# Fitting an antibody to the charged helices of a DUF771 protein

A tyrosine surrounded by lysines, arginines and glutamates marks a mostly helical site on the target, a DUF771 domain-containing protein from Mammaliicoccus sciuri. The binder is an antibody Fv. Every structure and outcome here is computed, and none has been checked by experiment.

Target sequence: MSQTIQATINIPPDYVLIKKVEHKQLVERQAIAMTMKEVCEEFQRDRTWVKKNVMDKPYFRRKIEKFSQFPEGKNGQYRFHRRKMLKFMDEYYEEIIERSEEN

Starting design: VH: EVQLVQSGAEVKKPGASVKVSCKASGYNITSGYLHWVRQAPGQGLEWIGYIKPSNGETTYRRKFQGRVTMTADTSTSTVYMELSSLRSEDTAVYYCARAKRRSAPLEYWGQGTLVTVSS VL: DVQVTQSPSSLSASVGDRVTITCRSSQSVISDIDDNLLSWYLHKPGKAPQLLIYEGAYRASGVPDRFSGSGSGTDFTLTISSLQPEDFATYYCQQSLYLPQTFGQGTKVEIK

Backbone model:
Amino acid sequence: MSQTIQATINIPPDYVLIKKVEHKQLVERQAIAMTMKEVCEEFQRDRTWVKKNVMDKPYFRRKIEKFSQFPEGKNGQYRFHRRKMLKFMDEYYEEIIERSEEN
Amino acid sequence: EVQLVQSGAEVKKPGASVKVSCKASGYNITSGYLHWVRQAPGQGLEWIGYIKPSNGETTYRRKFQGRVTMTADTSTSTVYMELSSLRSEDTAVYYCARAKRRSAPLEYWGQGTLVTVSS
Amino acid sequence: DVQVTQSPSSLSASVGDRVTITCRSSQSVISDIDDNLLSWYLHKPGKAPQLLIYEGAYRASGVPDRFSGSGSGTDFTLTISSLQPEDFATYYCQQSLYLPQTFGQGTKVEIK
Repeated sequence: MSQTIQATINIPPDYVLIKKVEHKQLVERQAIAMTMKEVCEEFQRDRTWVKKNVMDKPYFRRKIEKFSQFPEGKNGQYRFHRRKMLKFMDEYYEEIIERSEEN
Repeated sequence: EVQLVQSGAEVKKPGASVKVSCKASGYNITSGYLHWVRQAPGQGLEWIGYIKPSNGETTYRRKFQGRVTMTADTSTSTVYMELSSLRSEDTAVYYCARAKRRSAPLEYWGQGTLVTVSS
Repeated sequence: DVQVTQSPSSLSASVGDRVTITCRSSQSVISDIDDNLLSWYLHKPGKAPQLLIYEGAYRASGVPDRFSGSGSGTDFTLTISSLQPEDFATYYCQQSLYLPQTFGQGTKVEIK
């Protein structure tokens, strides 16, 4: 036996009602793979800086390699697991900046 | 070079409080975390908690919750740990240690501060 | 709390010996970015602890090559390939993935 309670719920002006399926699609629509271009955009740094201070540093490379593919030869491209790469950048941002300023 | 220099040894009676300082040099104290770890005589290392000096965030091991307070003074590059309601089992060497991130290893350690609690 | 258990609790050895210490965590210490958050420390009386190995396998700066770490997840090993006089100390492993962070009970390495 179910019981029904009717109530009026005001939607604040800054909010909209959407279906749960649509909400999930908006939250989860990003591609699983992340490119070097996207990494550079997240750092707000050019490719040369990111390569020198992140990808080519042995300390950071061995961490990123666990969830990423590094280029093989002149025709390869970087391919990162997006969620893991974003988490890595969030956790290591300050250390990357600190190490980039040593020397 | 990174250095952590702690305040000197303390002798306290049961029920008193102690406040140990840890002065950092060689890096910006607002970078990373400072942990406190102790070792009672004949015992192993015991993690007490940490503070993130940049925002004052603290986390304490549950057995110390309510008796420990960690604070940071970024203008003097110093972190403090205060332990109240002291008991004889709080007799230990207290260390501060720096981690670059929340889950990072404790790479740099202070020299330790002996706190003795006796009647 | 994640329990971290070392074996043995103590051992006696001579200079030049190969020493192996094990560390077992009650839960996997692999982070969500695939790092093993397990460290090893050396501790001598009257001195601050010294970081030896981090992330299960990597030597900290200035740590001699005779120290090596291996393992993943729950089972980790510290190896000292040729024990030196300065290596007689107590060794601790530590997990840092879960709060509270926890140390093993220690392994005292003594001169035979």

Binder residues are marked HC for the heavy chain or LC for the light chain, and unmarked residues belong to the target, whose distinctive tyrosine is Tyr92. Numbering is sequential along each chain. The starting design is the first running best, and mutations carry forward only where stated.

## Trial 1

What happens if we change HC arginine 98 to histidine, at the base of CDR-H3?

Prediction: Computed binding is about the same. HC Arg98 only grazes Glu98 of the target, and the histidine makes no lasting contact. There seems to be little to lose here in this design.

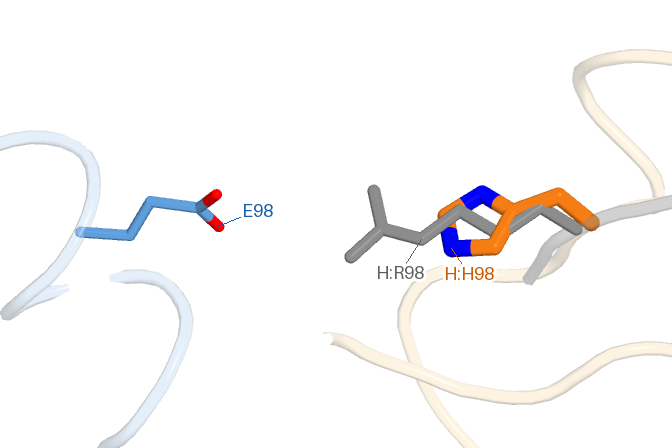
HC arginine 98 to histidine beside target Glu98, with the old side chain gray, the new one orange and the target residue blue. Throughout, dashed lines are the polar contacts of just the one model drawn; only those that persist from model to model count as bonds in the text.

## Trial 2

What comes of combining HC lysine 100 to glutamine and HC arginine 101 to methionine in CDR-H3 with LC glutamate 55 to glutamine in CDR-L2?

Prediction: The variant underperforms badly in silico. In the running best, HC Lys100 rests against Glu95, HC Arg101 engages Tyr92 and forms a salt bridge with Glu95, and LC Glu55 pairs with Lys63. The variant cannot be placed reliably on the target, so its contacts are unknown. Removing these charges together plausibly unsettles the interface, but no single mutation can be blamed.

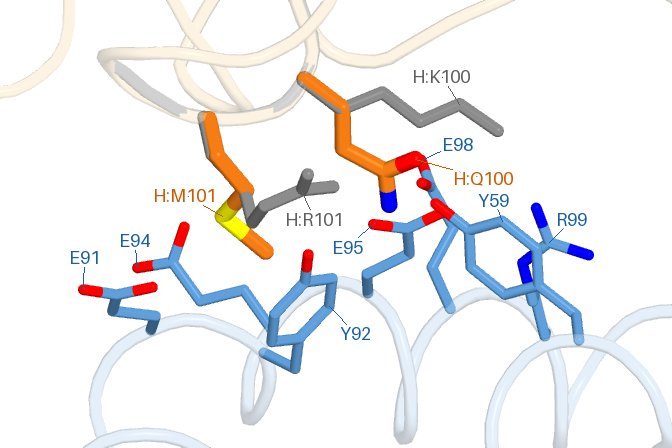
HC arginine 101 to methionine and HC lysine 100 to glutamine, overlaid on the earlier design's pose near Tyr92, Glu95 and Arg99.

## Trial 3

How does HC arginine 101 to methionine fare alone?

Prediction: Modelled binding is weaker. The arginine lies against Tyr92, hydrogen bonds to it and forms a salt bridge with Glu95. Methionine touches Glu91 and Tyr92 but makes neither polar link. Those links apparently outweigh the cost of holding a positive charge near Lys63.

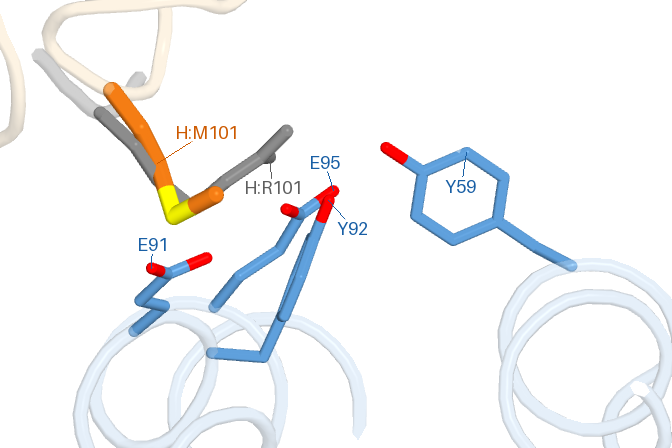
HC arginine 101 to methionine, with Tyr59, Glu91, Tyr92 and Glu95.

## Trial 4

What would you expect from LC tyrosine 58 to tryptophan, in CDR-L2?

Prediction: Computed affinity hardly moves. Either ring lies against Arg62, while nearby LC Tyr54 loses its contact with Tyr59 in the variant. An aromatic face suits an arginine, and the smaller ring seems sufficient.

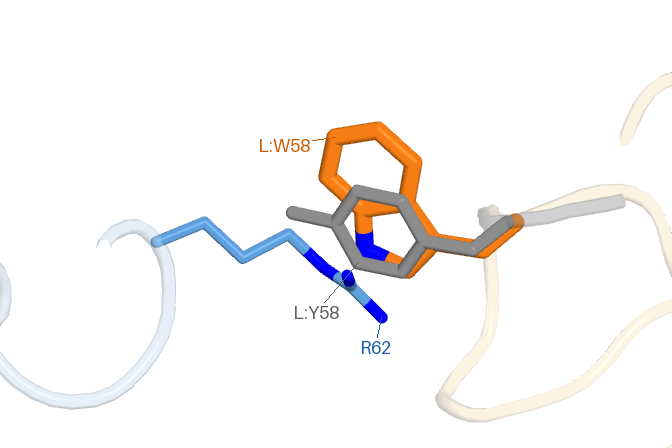
LC tyrosine 58 to tryptophan, beside Arg62.

## Trial 5

And what of HC arginine 101 to tryptophan?

Prediction: Expected affinity is lower. Tryptophan sits against Glu91 and Tyr92 and preserves a hydrogen bond to Tyr92, but the salt bridge with Glu95 is gone. This suggests that bulk and a hydrogen bond cannot stand in for the charge.

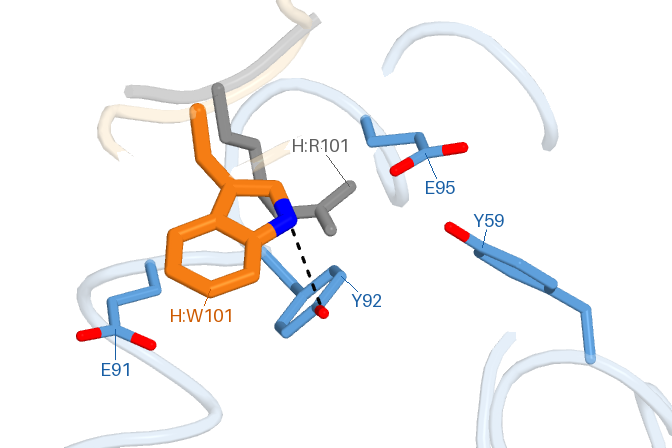
HC arginine 101 to tryptophan, with Glu91, Tyr92 and Glu95.

## Trial 6

What follows from HC lysine 100 to arginine, one positive residue for another?

Prediction: Modelled binding is stronger, and this becomes the running best. Lysine touches Glu95 and sits near Arg99 without forming a salt bridge. Arginine lies along both and forms salt bridges with Glu98 and Glu102, while HC Arg101 settles against Glu95. Its longer reach and broad charged tip probably let it gather acidic partners despite the like charge of Arg99.

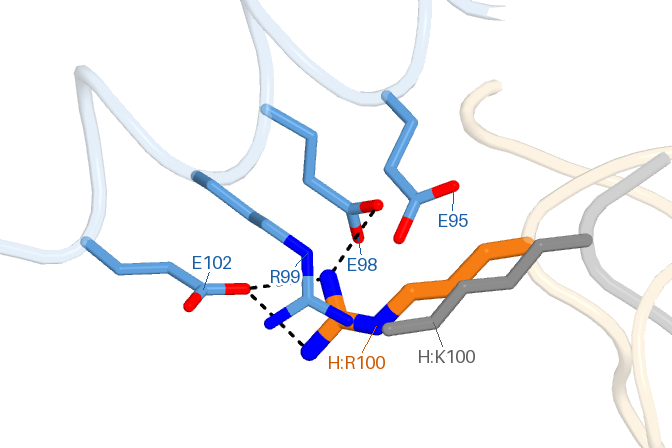
HC lysine 100 to arginine, with Glu95, Glu98, Arg99 and Glu102.

## Trial 7

In CDR-L1, what is the effect of LC aspartate 32 to glutamate?

Prediction: The two designs are about level in silico. In the running best, the aspartate now leans on Lys87 and forms a salt bridge with it. Glutamate retains only the bridge, and HC Arg101 loses the packing and salt bridge it currently has with Glu91. Those losses appear to cost little.

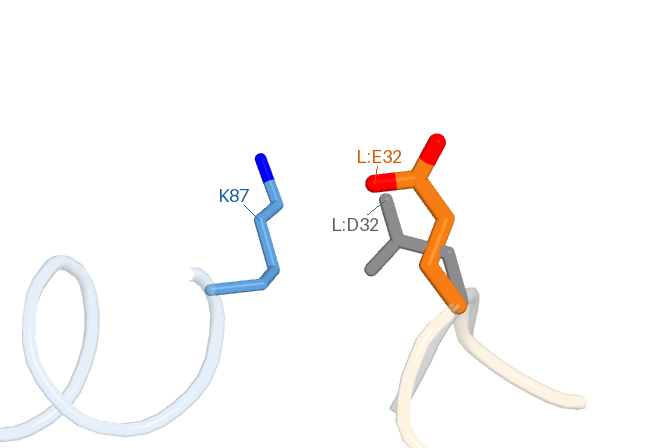
LC aspartate 32 to glutamate, beside Lys87.

## Trial 8

How does the design respond to HC arginine 101 to glutamine?

Prediction: It underperforms in silico. Glutamine stays against Tyr92 and Glu95, hydrogen bonding to Glu95 and the backbone of Glu91. However, the salt bridges to both glutamates disappear, as do the hydrogen bonds to Tyr92 from this position and from LC Asp35. A neutral amide seems an incomplete substitute among these acids.

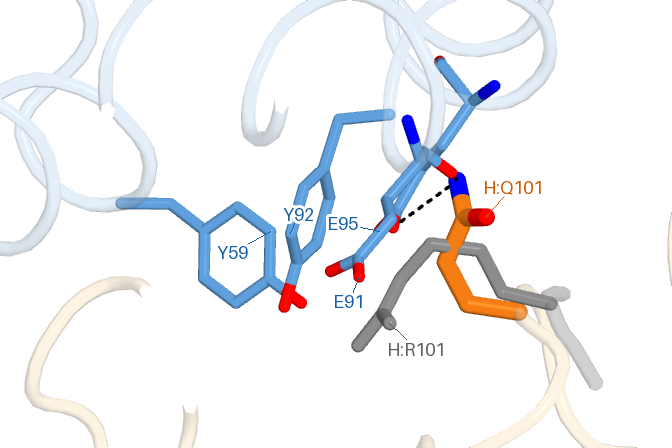
HC arginine 101 to glutamine, with Glu91, Tyr92 and Glu95.

## Trial 9

What if we change HC serine 31 to tyrosine, in CDR-H1?

Prediction: Computed affinity is higher, and the mutation joins HC Arg100 in the running best. Serine offers only a hydrogen bond to Glu98. Tyrosine spreads across Glu94, Ile97 and Glu98 and hydrogen bonds to Glu101, while the backbone of HC Gly32 gains a hydrogen bond to Glu94. The likely benefit is a ring that covers neighbouring turns of the helix and still presents a polar tip.

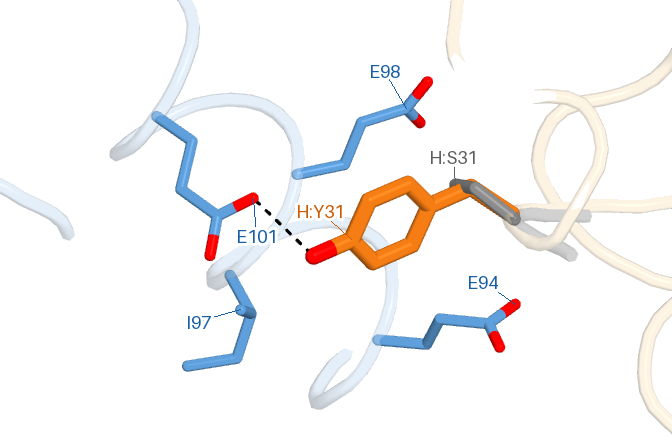
HC serine 31 to tyrosine, with Glu94, Ile97, Glu98 and Glu101.

## Trial 10

With HC Tyr31 in place, what does LC aspartate 32 to glutamate do?

Prediction: Expected binding is essentially unchanged. Glutamate again keeps the salt bridge with Lys87 without the packing, and here it also approaches the like-charged Glu91. HC Arg101 again lets go of Glu91, which suggests that this pairing is dispensable.

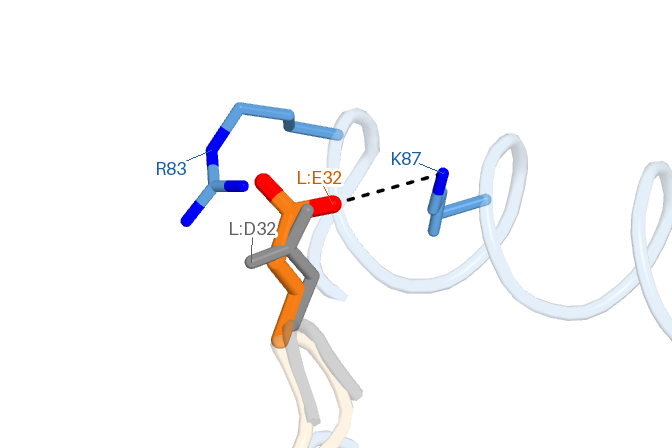
LC aspartate 32 to glutamate, with Arg83 and Lys87.

## Trial 11

Where do HC tyrosine 31 to aspartate, HC arginine 100 to alanine and HC serine 103 to threonine take us together?

Prediction: Modelled binding is far weaker. HC Asp31 replaces the ring's broad contact with a negative charge against Glu98. HC Ala100 just brushes Glu95, with no bridges to Glu98 or Glu102. In CDR-H3, HC Thr103 hydrogen bonds to Glu91, which serine scarcely reaches. The losses at the first two positions probably dominate, although their shares cannot be separated.

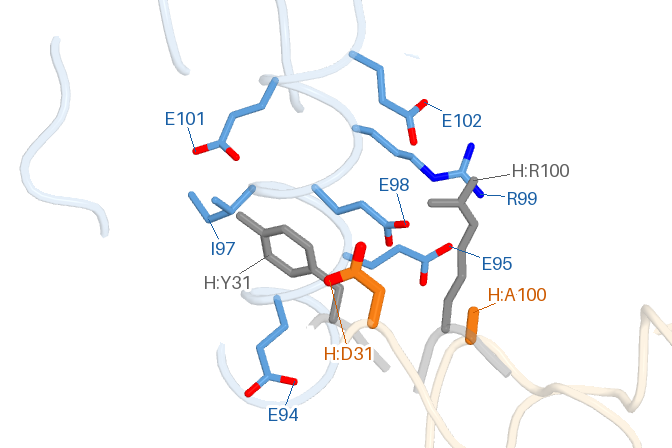
HC arginine 100 to alanine and HC tyrosine 31 to aspartate, with Glu95, Glu98, Glu101 and Glu102.

## Trial 12

What about HC tyrosine 31 to serine, HC arginine 100 to tyrosine and HC arginine 101 to histidine?

Prediction: Computed affinity is much lower. HC Ser31 returns to its hydrogen bond with Glu98, undoing trial 9. HC Tyr100 covers Glu95, Glu98 and Arg99, and HC His101 keeps the packing and hydrogen bond with Tyr92, but neither forms a salt bridge. Lost charge pairing may compound the loss of the CDR-H1 ring.

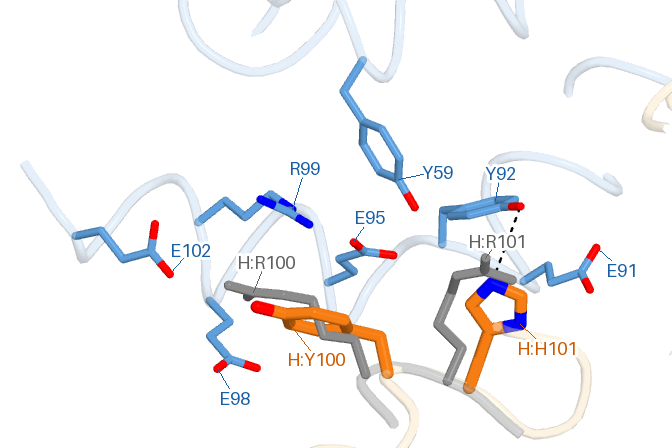
HC arginine 100 to tyrosine and HC arginine 101 to histidine, with Tyr92, Glu95, Glu98 and Arg99.

## Trial 13

What happens when CDR-L1 receives LC aspartate 32 to glutamate, LC aspartate 34 to glycine and LC aspartate 35 to valine?

Prediction: The variant outperforms the running best in silico, and all three mutations carry forward. Beforehand, salt bridges join LC Asp32 to Lys87, LC Asp34 to Lys84, and LC Asp35 to Lys63 and Lys66. All of these vanish, along with hydrogen bonds to Lys66 and Tyr92. LC Glu32 now skims Arg83, Lys84 and Lys87, LC Gly34 grazes Lys66, and LC Val35 rests on Lys63. Elsewhere, LC Ile33 gains contact with Phe67, and HC Arg101 releases Glu91.

The contacts do not fully explain the gain. Exposed salt bridges often contribute little, and a more flexible, less charged loop may seat LC Ile33 better. The credit belongs to the set, since the glutamate alone makes no clear difference and the others are not tried separately.

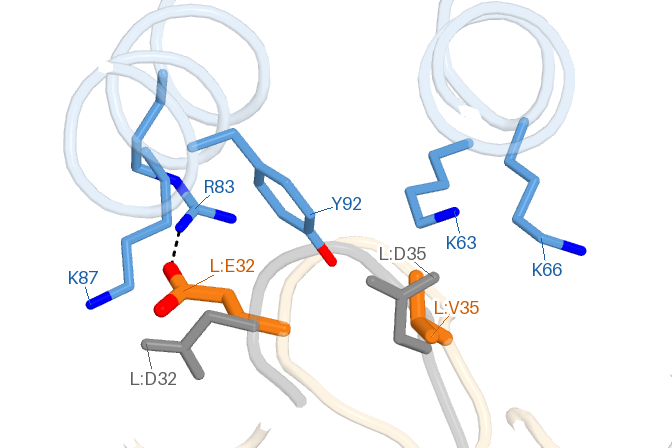
LC aspartate 35 to valine and LC aspartate 32 to glutamate, with Lys63, Lys66, Arg83, Lys87 and Tyr92.

## Trial 14

How does HC isoleucine 29 to phenylalanine, in CDR-H1, compare?

Prediction: Expected affinity stays about where it is. Neither side chain holds a contact with the target. Nearby HC Tyr31 gains packing against Glu101, with no evident benefit.

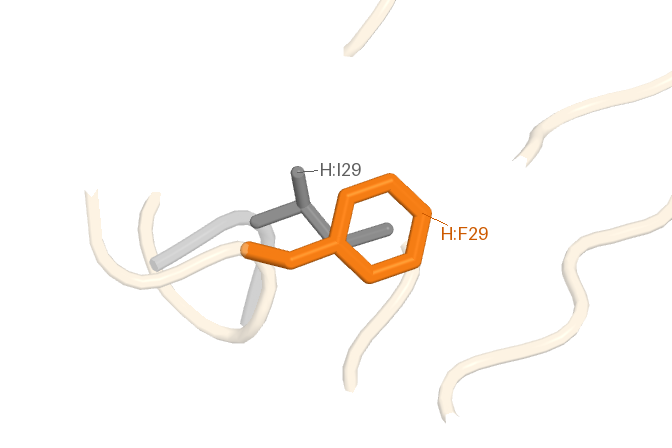
HC isoleucine 29 to phenylalanine, with no target residue near enough to draw.

## Trial 15

What do you make of HC arginine 101 to tyrosine?

Prediction: Computed binding is weaker. Like tryptophan, tyrosine contacts Glu91 and Tyr92 and hydrogen bonds to Tyr92, yet gives up the salt bridge with Glu95. Every single replacement tried here loses that bridge, making it the likeliest reason for the preference for arginine.

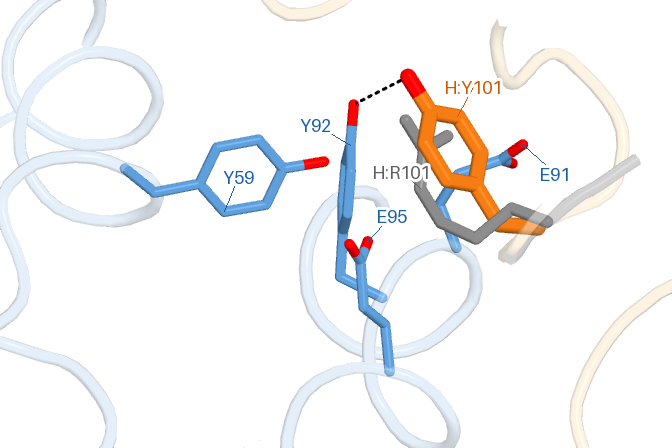
HC arginine 101 to tyrosine, with Glu91, Tyr92 and Glu95.

## Trial 16

Within CDR-H3, what results from HC alanine 99 to glycine, HC arginine 100 to phenylalanine and HC arginine 102 to lysine?

Prediction: This combination underperforms in silico. HC positions 99 and 102 have no stable target contact before or after. HC Phe100 lies against Glu95, Glu98 and Arg99 but cannot bridge to Glu98 or Glu102. The hydrogen bond from HC Gly32 to Glu94 and a salt bridge from LC Glu55 to Arg62 also disappear. The missing charge at HC position 100 is a plausible cause, though the other mutations could alter the loop's shape.

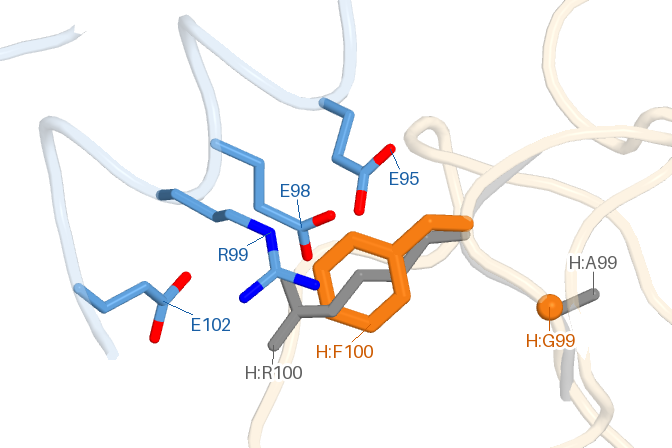
HC arginine 100 to phenylalanine and HC alanine 99 to glycine, with Glu95, Glu98, Arg99 and Glu102.

## What does this target want from a binder?

The best design overall comes from trial 13, and its predicted binding is far stronger than that of the start, with a confidently modelled interface. It differs from the start by HC Tyr31, HC Arg100, LC Glu32, LC Gly34 and LC Val35.

Final design: VH: EVQLVQSGAEVKKPGASVKVSCKASGYNITYGYLHWVRQAPGQGLEWIGYIKPSNGETTYRRKFQGRVTMTADTSTSTVYMELSSLRSEDTAVYYCARARRRSAPLEYWGQGTLVTVSS VL: DVQVTQSPSSLSASVGDRVTITCRSSQSVISEIGVNLLSWYLHKPGKAPQLLIYEGAYRASGVPDRFSGSGSGTDFTLTISSLQPEDFATYYCQQSLYLPQTFGQGTKVEIK

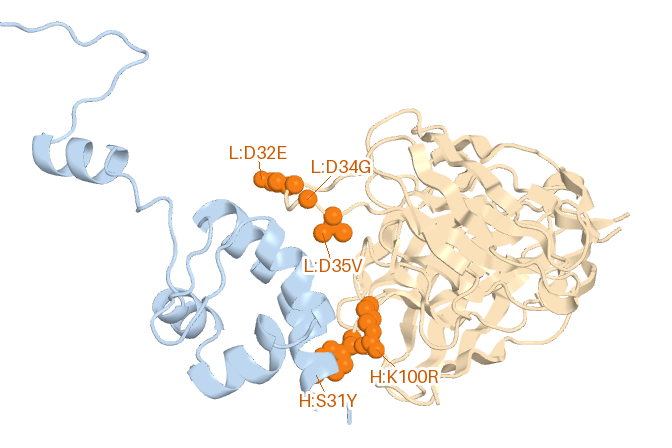
The whole final complex, with the target pale blue, the binder pale orange and side chains that differ from the start as orange spheres.

Along the target's acidic stretch, the predictions favor long, positive side chains: HC Arg100 for Glu98 and Glu102, and HC Arg101 for Glu95 and Tyr92. They also favor tyrosine at HC position 31, covering Glu94, Ile97 and Glu98 and reaching Glu101. In the final model, HC Lys52 adds a salt bridge to Glu94 and HC Arg98 one to Glu98, although histidine is tolerated at HC position 98 in the starting design.

On the basic side, the predictions favor a less acidic CDR-L1 taken as a whole, with hydrophobic LC Ile33 nestled among Phe67, Lys84, Lys87, Phe88 and Tyr92, and LC Val35 against Lys63. LC Glu55 pairs with Arg62 and Lys63, framework residue LC Tyr54 meets Tyr59 and Arg62, and either tyrosine or tryptophan serves at LC position 58.

The predictions argue against replacing HC Arg100 or HC Arg101 with uncharged residues, even bulky ones, and against shrinking HC Tyr31. They also caution against giving every target lysine an acidic partner, since the preferred CDR-L1 does without its salt bridges.